User: What chemical problem does this site on the Holliday junction resolvase from Candidatus Marsarchaeota pose for a nanobody?

Target sequence: MVNANKASRRKGWGYRKKKNPKNRNYVRGRAREYRVIRRLLKEGAVWVVRSYASHGPIDITAVFPDRVRLIQVKKEYLPPKERRELEGLALSFSAQNIQVEVWLSKNGRFQIEVIKPPRNS

Starting nanobody: DVQLVESGGGLVQAGGSLRLSCAASGFTSRYTLDYWGRQAPGKGREWVSGIYEPTGDTAYAKSVKGRFTISRDNAKNTLYLQMNNLKPEDTALYYCARLTLGRDIKEYWGQGTQVTVSS

The two are predicted to dock like this:
Amino acid sequence: MVNANKASRRKGWGYRKKKNPKNRNYVRGRAREYRVIRRLLKEGAVWVVRSYASHGPIDITAVFPDRVRLIQVKKEYLPPKERRELEGLALSFSAQNIQVEVWLSKNGRFQIEVIKPPRNS
Amino acid sequence: DVQLVESGGGLVQAGGSLRLSCAASGFTSRYTLDYWGRQAPGKGREWVSGIYEPTGDTAYAKSVKGRFTISRDNAKNTLYLQMNNLKPEDTALYYCARLTLGRDIKEYWGQGTQVTVSS
């Protein structure tokens, strides 16, 4: 189990470092994602990567010894349009050890759903 | 017609070194998570090392950290795994994989290259 994210970690002025409040939604979103990352590492992920910029529907990619989990992190609920997007993505991976998931943050807890391909016929 | 082709495997004595290559062709996305996995006889697949192209972040399985180094040459579109201080337990079929993470998310696999480490 290896995690290569240590290089930029610094503890000087930790008590003095305060977040700039100019984008509270961004700050809350990042905190939510870090909670997801910590839980994934505790569950045995060997590597967890946050998406670089907004390049698709996936916020977090987690590598496990036996599978890859592609995760969208949402507050409260998953809108129907976004559900259809994730279902299409799940269809692309039907024969692979890749799971598409949504983690819904509500009342300080996560509800985790594995997204399945859309049903046909 | 995308393709991943591994090379550089072979027979090596314990303590020796090998460098694996994974030549990628036909890919258009630059947002990739590239990794090496391995499968020893009678065992499941084991993730070995990965590199996240947009940031250059790397990670290693505990069993190989300090001995293996992943790198990528973007000009050649080639992923490398430098394996030093090889041990008999490193014997496996090594394969590269690429997970494209942009608008189209897909995973691609190479055929694998055999590494055999004798005592």

Reply: The site presents aromatic and aliphatic side chains on strands and a helix, bordered by loops. A binder has to shield those greasy surfaces from water while leaving nearby polar groups with hydrogen-bond partners. All structures and binding effects here come from computation, not measurement.

User: The first round is A59->F/E107->D. Binder A59, in CDR2, rests against target W47, and E107, in CDR3, against target I98. In the model, does this tighten or loosen the complex?

Reply: It loosens the modelled complex. No reliable pose emerges, so the new contacts are unknown. Phenylalanine may crowd the target tryptophan, or the shorter aspartate may lose reach.

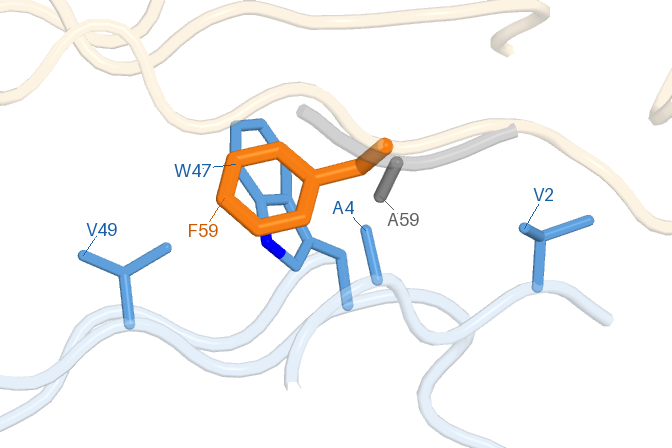
A59->F overlaid on the earlier pose, with the old side chain gray, the new one orange, and target residues, including W47 and V49, blue. In every panel, a dashed line is a polar contact in that particular model; the text follows the consensus of the predictions, so the two can differ.

User: Characterise the outcome of L99->Y/E107->D. In CDR3, L99 grazes target T61, V68, L70 and F93, while E107 meets target I98.

Reply: Greatly impaired binding is predicted, with no dependable placement of the nanobody. Tyrosine may be too large for that mostly nonpolar patch, but the aspartate could also be responsible.

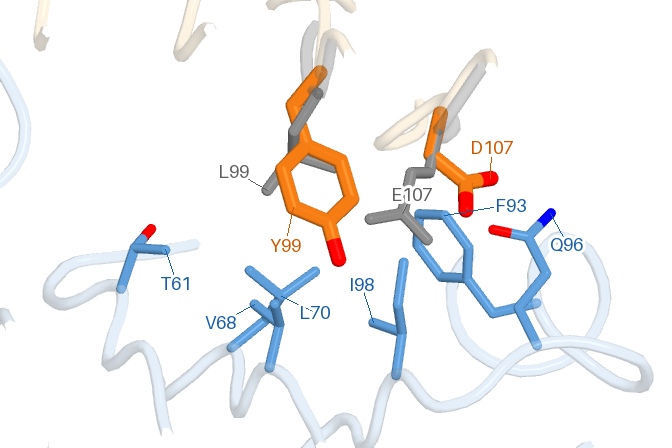
L99->Y/E107->D overlaid on the earlier pose, near target T61, V68, L70, F93 and I98.

User: How does I51->P change binding? This CDR2 isoleucine only brushes target W47.

Reply: It sharply erodes predicted binding and leaves the pose uncertain. Proline restricts the backbone and lacks an amide hydrogen, so it probably distorts the start of CDR2.

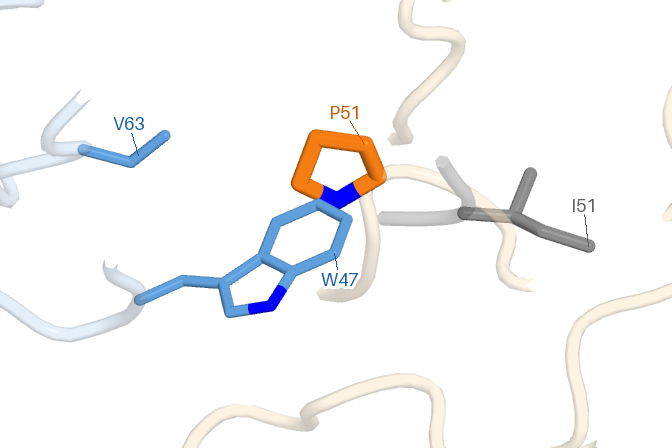
I51->P overlaid on the earlier pose, beside target W47 and V63.

User: Does I51->L, at that same glancing contact, tighten or loosen the complex?

Reply: Neither; the modelled complex is about unchanged. Leucine brushes target W47 just as lightly, suggesting that either aliphatic side chain serves. The starting design stays in place.

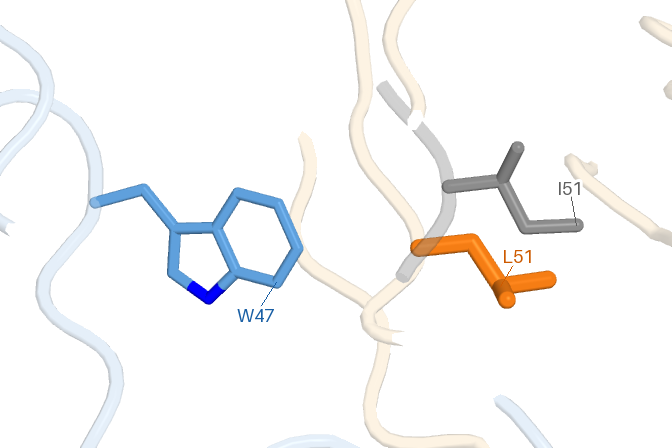
I51->L beside target W47.

User: Next door in CDR2, G50 has only faint contact with target W47. What is the outcome of G50->I?

Reply: Impaired binding, in the prediction. There is no trustworthy pose to inspect, but a branched side chain may not fit where glycine has only a hydrogen.

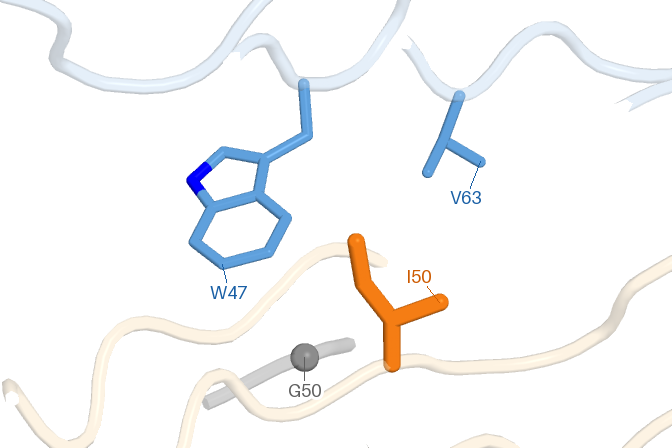
G50->I beside target W47 and V63.

User: L33, in CDR1, lies against target W47. Explain briefly how L33->F changes binding.

Reply: It erodes computed binding, and the nanobody cannot be placed with confidence. Phenylalanine is also hydrophobic, so the likely trouble is the size or shape of its ring.

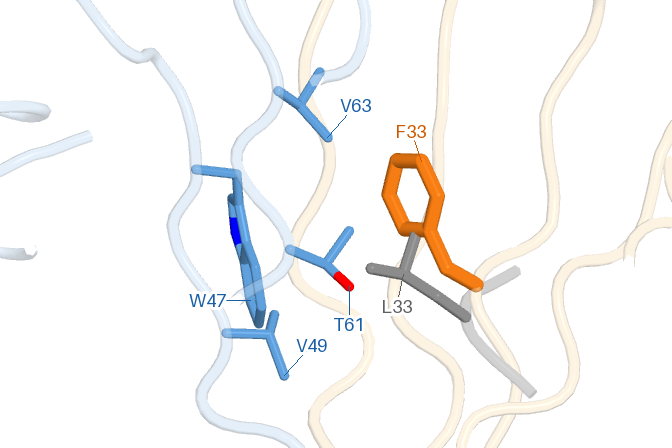
L33->F among target W47, V49, T61 and V63.

User: Y31, in CDR1, leans on target H55, and binder E107 on target I98. Does Y31->D/E107->L tighten or loosen the complex?

Reply: It tightens the modelled complex greatly and becomes the best design so far. D31 has no persistent target contact, L107 sits against target I98, and binder L33 gains contact with target T61. Removing a charge beside the nonpolar isoleucine plausibly helps, though this round cannot divide the credit between the substitutions.

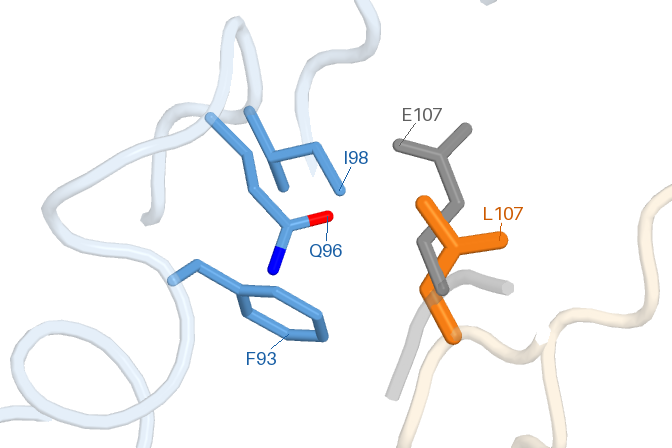
E107->L beside target F93, Q96 and I98.

User: On that design, characterise L107->N, which replaces the leucine touching target I98.

Reply: Improved binding is predicted. Asparagine keeps that contact and adds a hydrogen bond to target Q96, although binder L33 loses its packing against target V49. A neutral amide seems to suit this boundary between polar and greasy surface. The best design so far now carries D31 and N107.

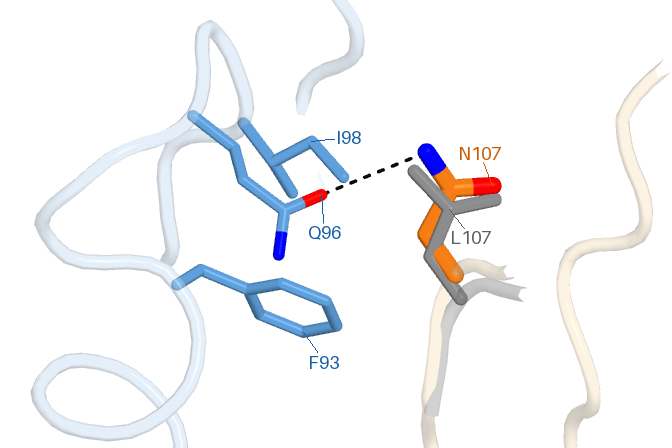
L107->N beside target F93, Q96 and I98.

User: What does A59->M do to binding, given that this CDR2 alanine rests on target W47?

Reply: It erodes predicted binding. Methionine reaches both V46 and W47 of the target, but binder L33 loses target T61. The longer side chain may nudge the surfaces out of register, so a new local contact need not improve the whole interface.

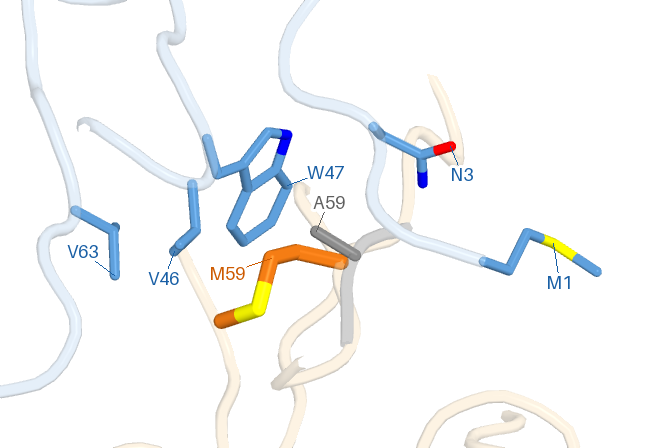
A59->M near target V46, W47 and V63, with the old binder overlaid on the new pose.

User: Binder G50 skims target W47, and K106, in CDR3, skims target F93. Does G50->M/K106->T tighten or loosen the complex?

Reply: It loosens the modelled complex greatly. M50 presses on target W47 and V63, while T106 remains marginal. The pose moves, separating binder L33 from target T61 and the binder's framework W47 from target W47. Methionine probably acts as a wedge, though its effect is not isolated.

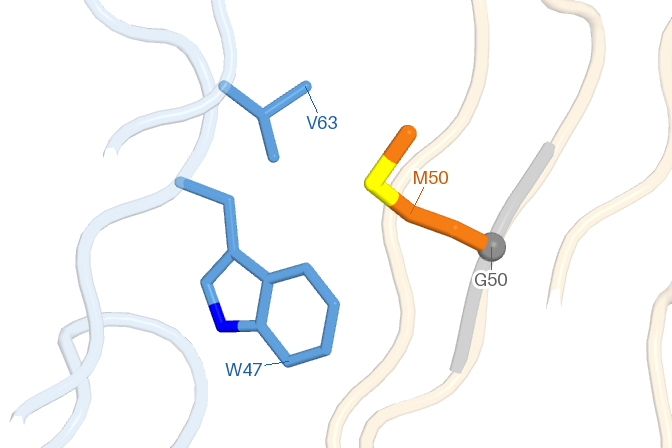
G50->M near target W47 and V63, with the old binder overlaid on the new pose.

User: P54, in CDR2, sits against target Y52. How would you characterise P54->A?

Reply: Essentially unchanged binding in the model, so proline stays. Alanine still meets target Y52; binder N107 gains target F93, while L33 loses target T61. The proline ring appears dispensable for this contact.

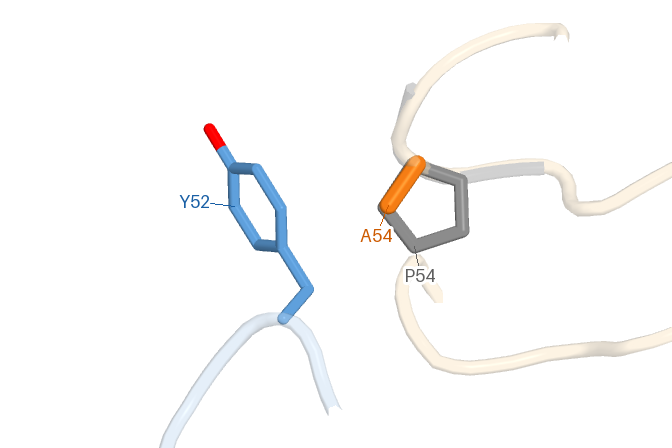
P54->A beside target Y52.

User: Binder N107 hydrogen-bonds to target Q96 and touches target I98. How does N107->E change binding?

Reply: It erodes predicted binding. The restored glutamate keeps target I98 but lacks the hydrogen bond, and binder L33 regains target V49. With leucine also falling short of asparagine, this supports a role for the bond to target Q96.

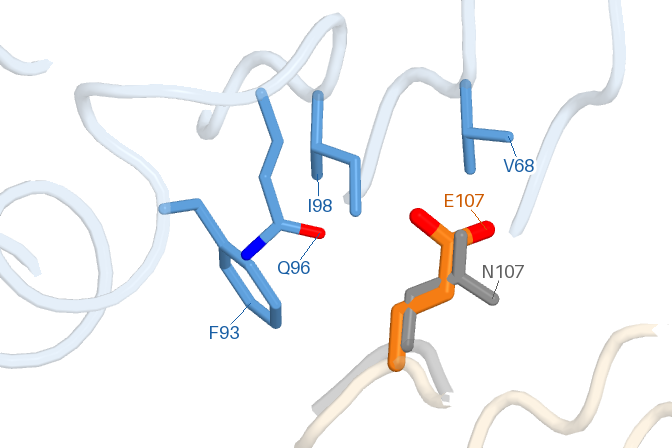
N107->E near target F93, Q96 and I98, with the old binder overlaid on the new pose.

User: In CDR2, G50 grazes target W47 and D57 hydrogen-bonds to it. Is the complex tighter or looser with G50->A/D57->L?

Reply: Much looser, as modelled. A50 now presses on target W47, while L57 hardly reaches it. The contact between the binder and target tryptophans disappears, as does that of binder L33 with target T61. The lost hydrogen bond, the added methyl group or both could be responsible.

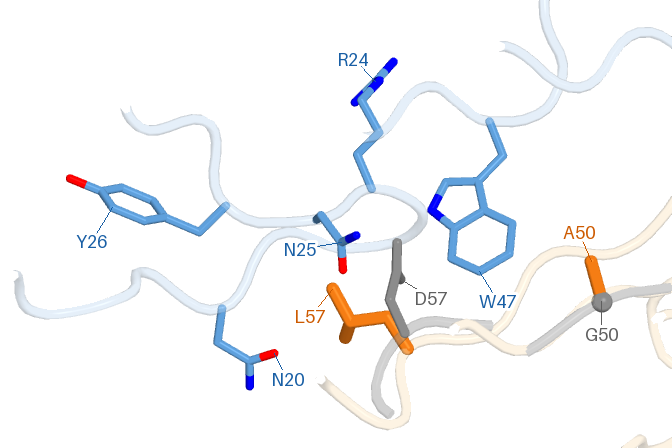
G50->A/D57->L near target R24, Y26 and W47, with the old binder overlaid on the new pose.

User: Binder Y52, in CDR2, contacts target W47, V49 and Y52, and hydrogen-bonds to that tyrosine's backbone. R103, in CDR3, brushes target H55 and G56. Characterise Y52->Q/R103->L.

Reply: Predicted binding is about unchanged, and the pair is not kept. Q52 retains target W47 and V49 and bonds to the backbone of target R50, while L103 settles against target H55. Binder D31 gains packing and a backbone hydrogen bond with target Y52, and L33 regains target V49. These gains may offset the missing ring.

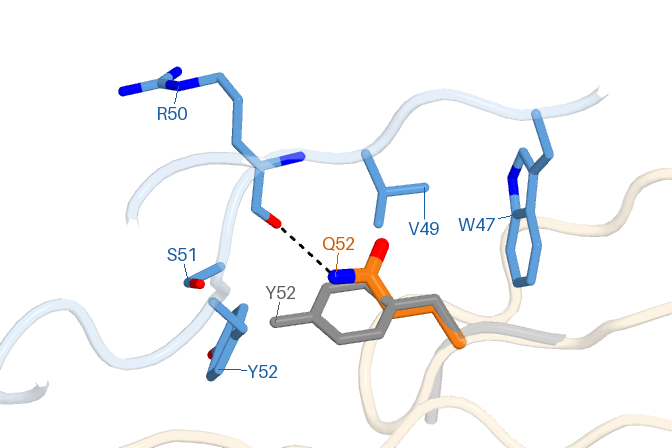
Y52->Q beside target W47, V49, R50 and Y52.

User: Binder L33 touches target W47 and T61, and N107 engages target Q96 and I98. What does L33->R/N107->S do to binding?

Reply: It severely erodes computed binding, leaving no credible pose. Arginine would bring a charge into a largely hydrophobic contact, and serine may be too short to reach target Q96. Either could contribute.

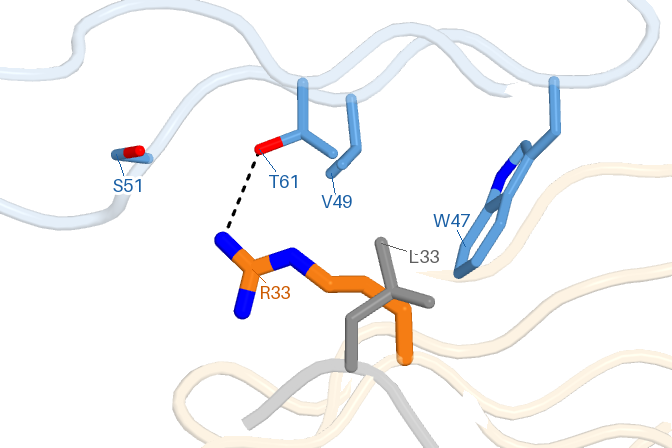
L33->R among target W47, V49, S51 and T61.

User: Does L33->N alone, replacing that leucine against target W47 and T61, tighten or loosen the complex?

Reply: It loosens the modelled complex greatly. Asparagine makes only glancing contact with target W47, V49 and T61. Together with the phenylalanine result, this suggests that the position needs both nonpolar character and a shape like leucine's.

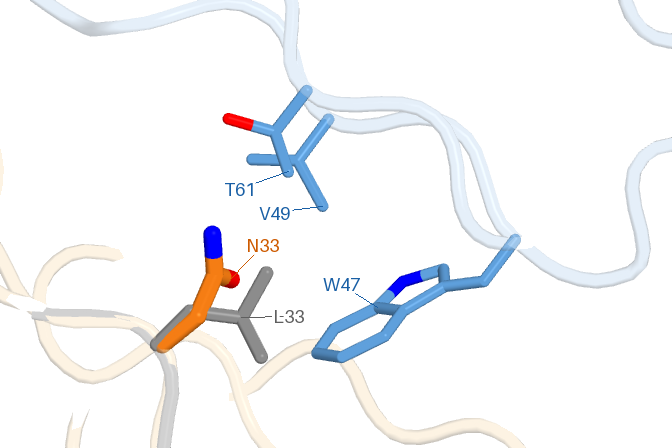
L33->N near target W47, V49 and T61, with the old binder overlaid on the new pose.

User: Characterise G50->Y/G102->M. Binder G50 skims target W47, while G102, in CDR3, skims target H55, G56 and P57.

Reply: Greatly impaired binding is predicted, with the pose unresolved. Every variant so far that enlarges position 50 fares worse, consistent with a lack of room, although losing glycine's flexibility in CDR3 may also matter.

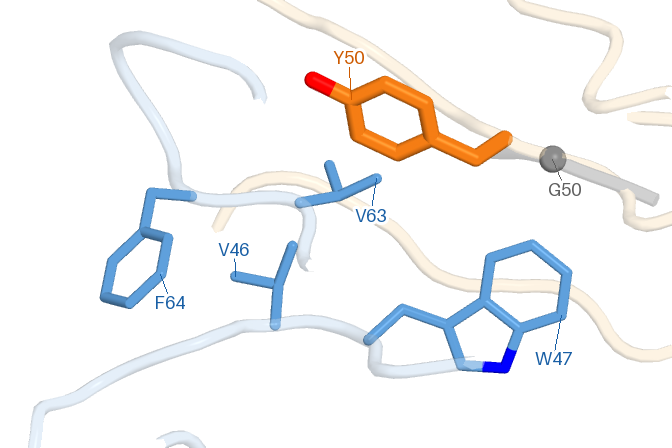
G50->Y among target V46, W47, V63 and F64.

User: How does Y52->L change binding? The binder tyrosine spans target W47, V49 and Y52 and bonds to the target backbone.

Reply: It sharply erodes predicted binding. Leucine keeps target W47 and V49 but loses target Y52 and the hydrogen bond. Binder D31 picks up target Y52 and N107 picks up target F93, yet L33 loses target T61 and the tryptophans part. Since the glutamine variant holds up, a bond to the backbone may matter more than the ring, though that variant also carries R103->L.

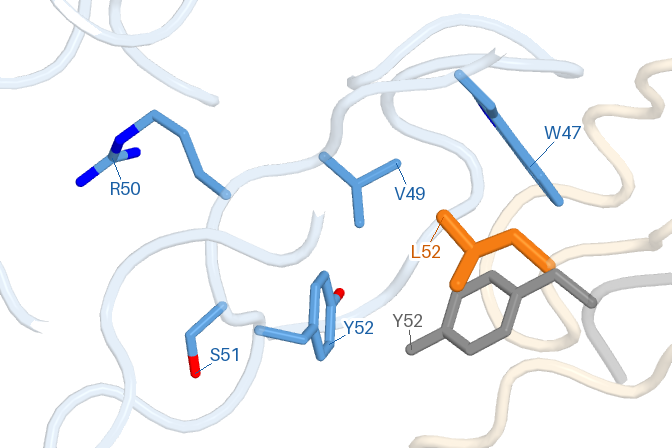
Y52->L beside target W47, V49, R50 and Y52.

User: Which design is best overall?

Reply: The one carrying Y31->D/E107->N. Its predicted binding is far better than the starting design's, and its interface is modelled with confidence.

Final sequence: DVQLVESGGGLVQAGGSLRLSCAASGFTSRDTLDYWGRQAPGKGREWVSGIYEPTGDTAYAKSVKGRFTISRDNAKNTLYLQMNNLKPEDTALYYCARLTLGRDIKNYWGQGTQVTVSS

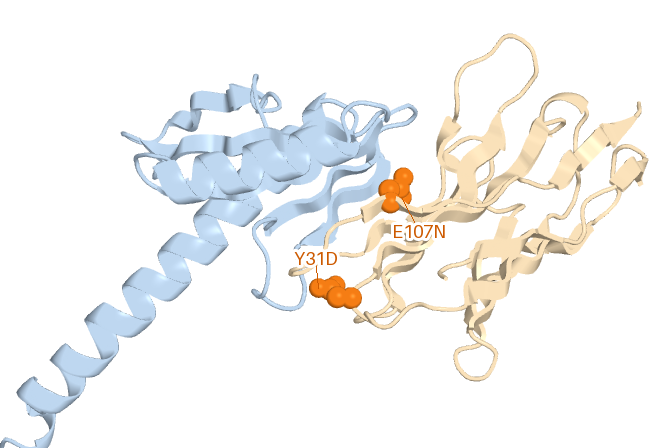
The whole final complex, with the target pale blue, the binder pale orange, and side chains that differ from the start as orange spheres.

User: What does this target want from a binder?

Reply: The predictions favor a close fit around target W47, supplied by binder L33, W47, Y52 and A59, with a hydrogen bond from D57. Position 33 does best with leucine, 50 with glycine and 59 with a small side chain. Position 52 appears to need a side chain that can both pack and hydrogen-bond to the target backbone.

Around that centre, binder P54 and T55 cover target Y52, I105 lies against the hydrophobic patch of target P57, I58, L89 and F93, and framework W109 meets target Q96. Position 107 favors a neutral amide that bonds to target Q96 while touching target I98, and position 31 does not need an aromatic ring.

The predictions argue against extra bulk at binder positions 50 and 59, proline at 51, a polar or aromatic replacement at 33, leucine at 52 and an acid at 107. Keeping the D57 hydrogen bond also looks prudent, although its contribution is never isolated.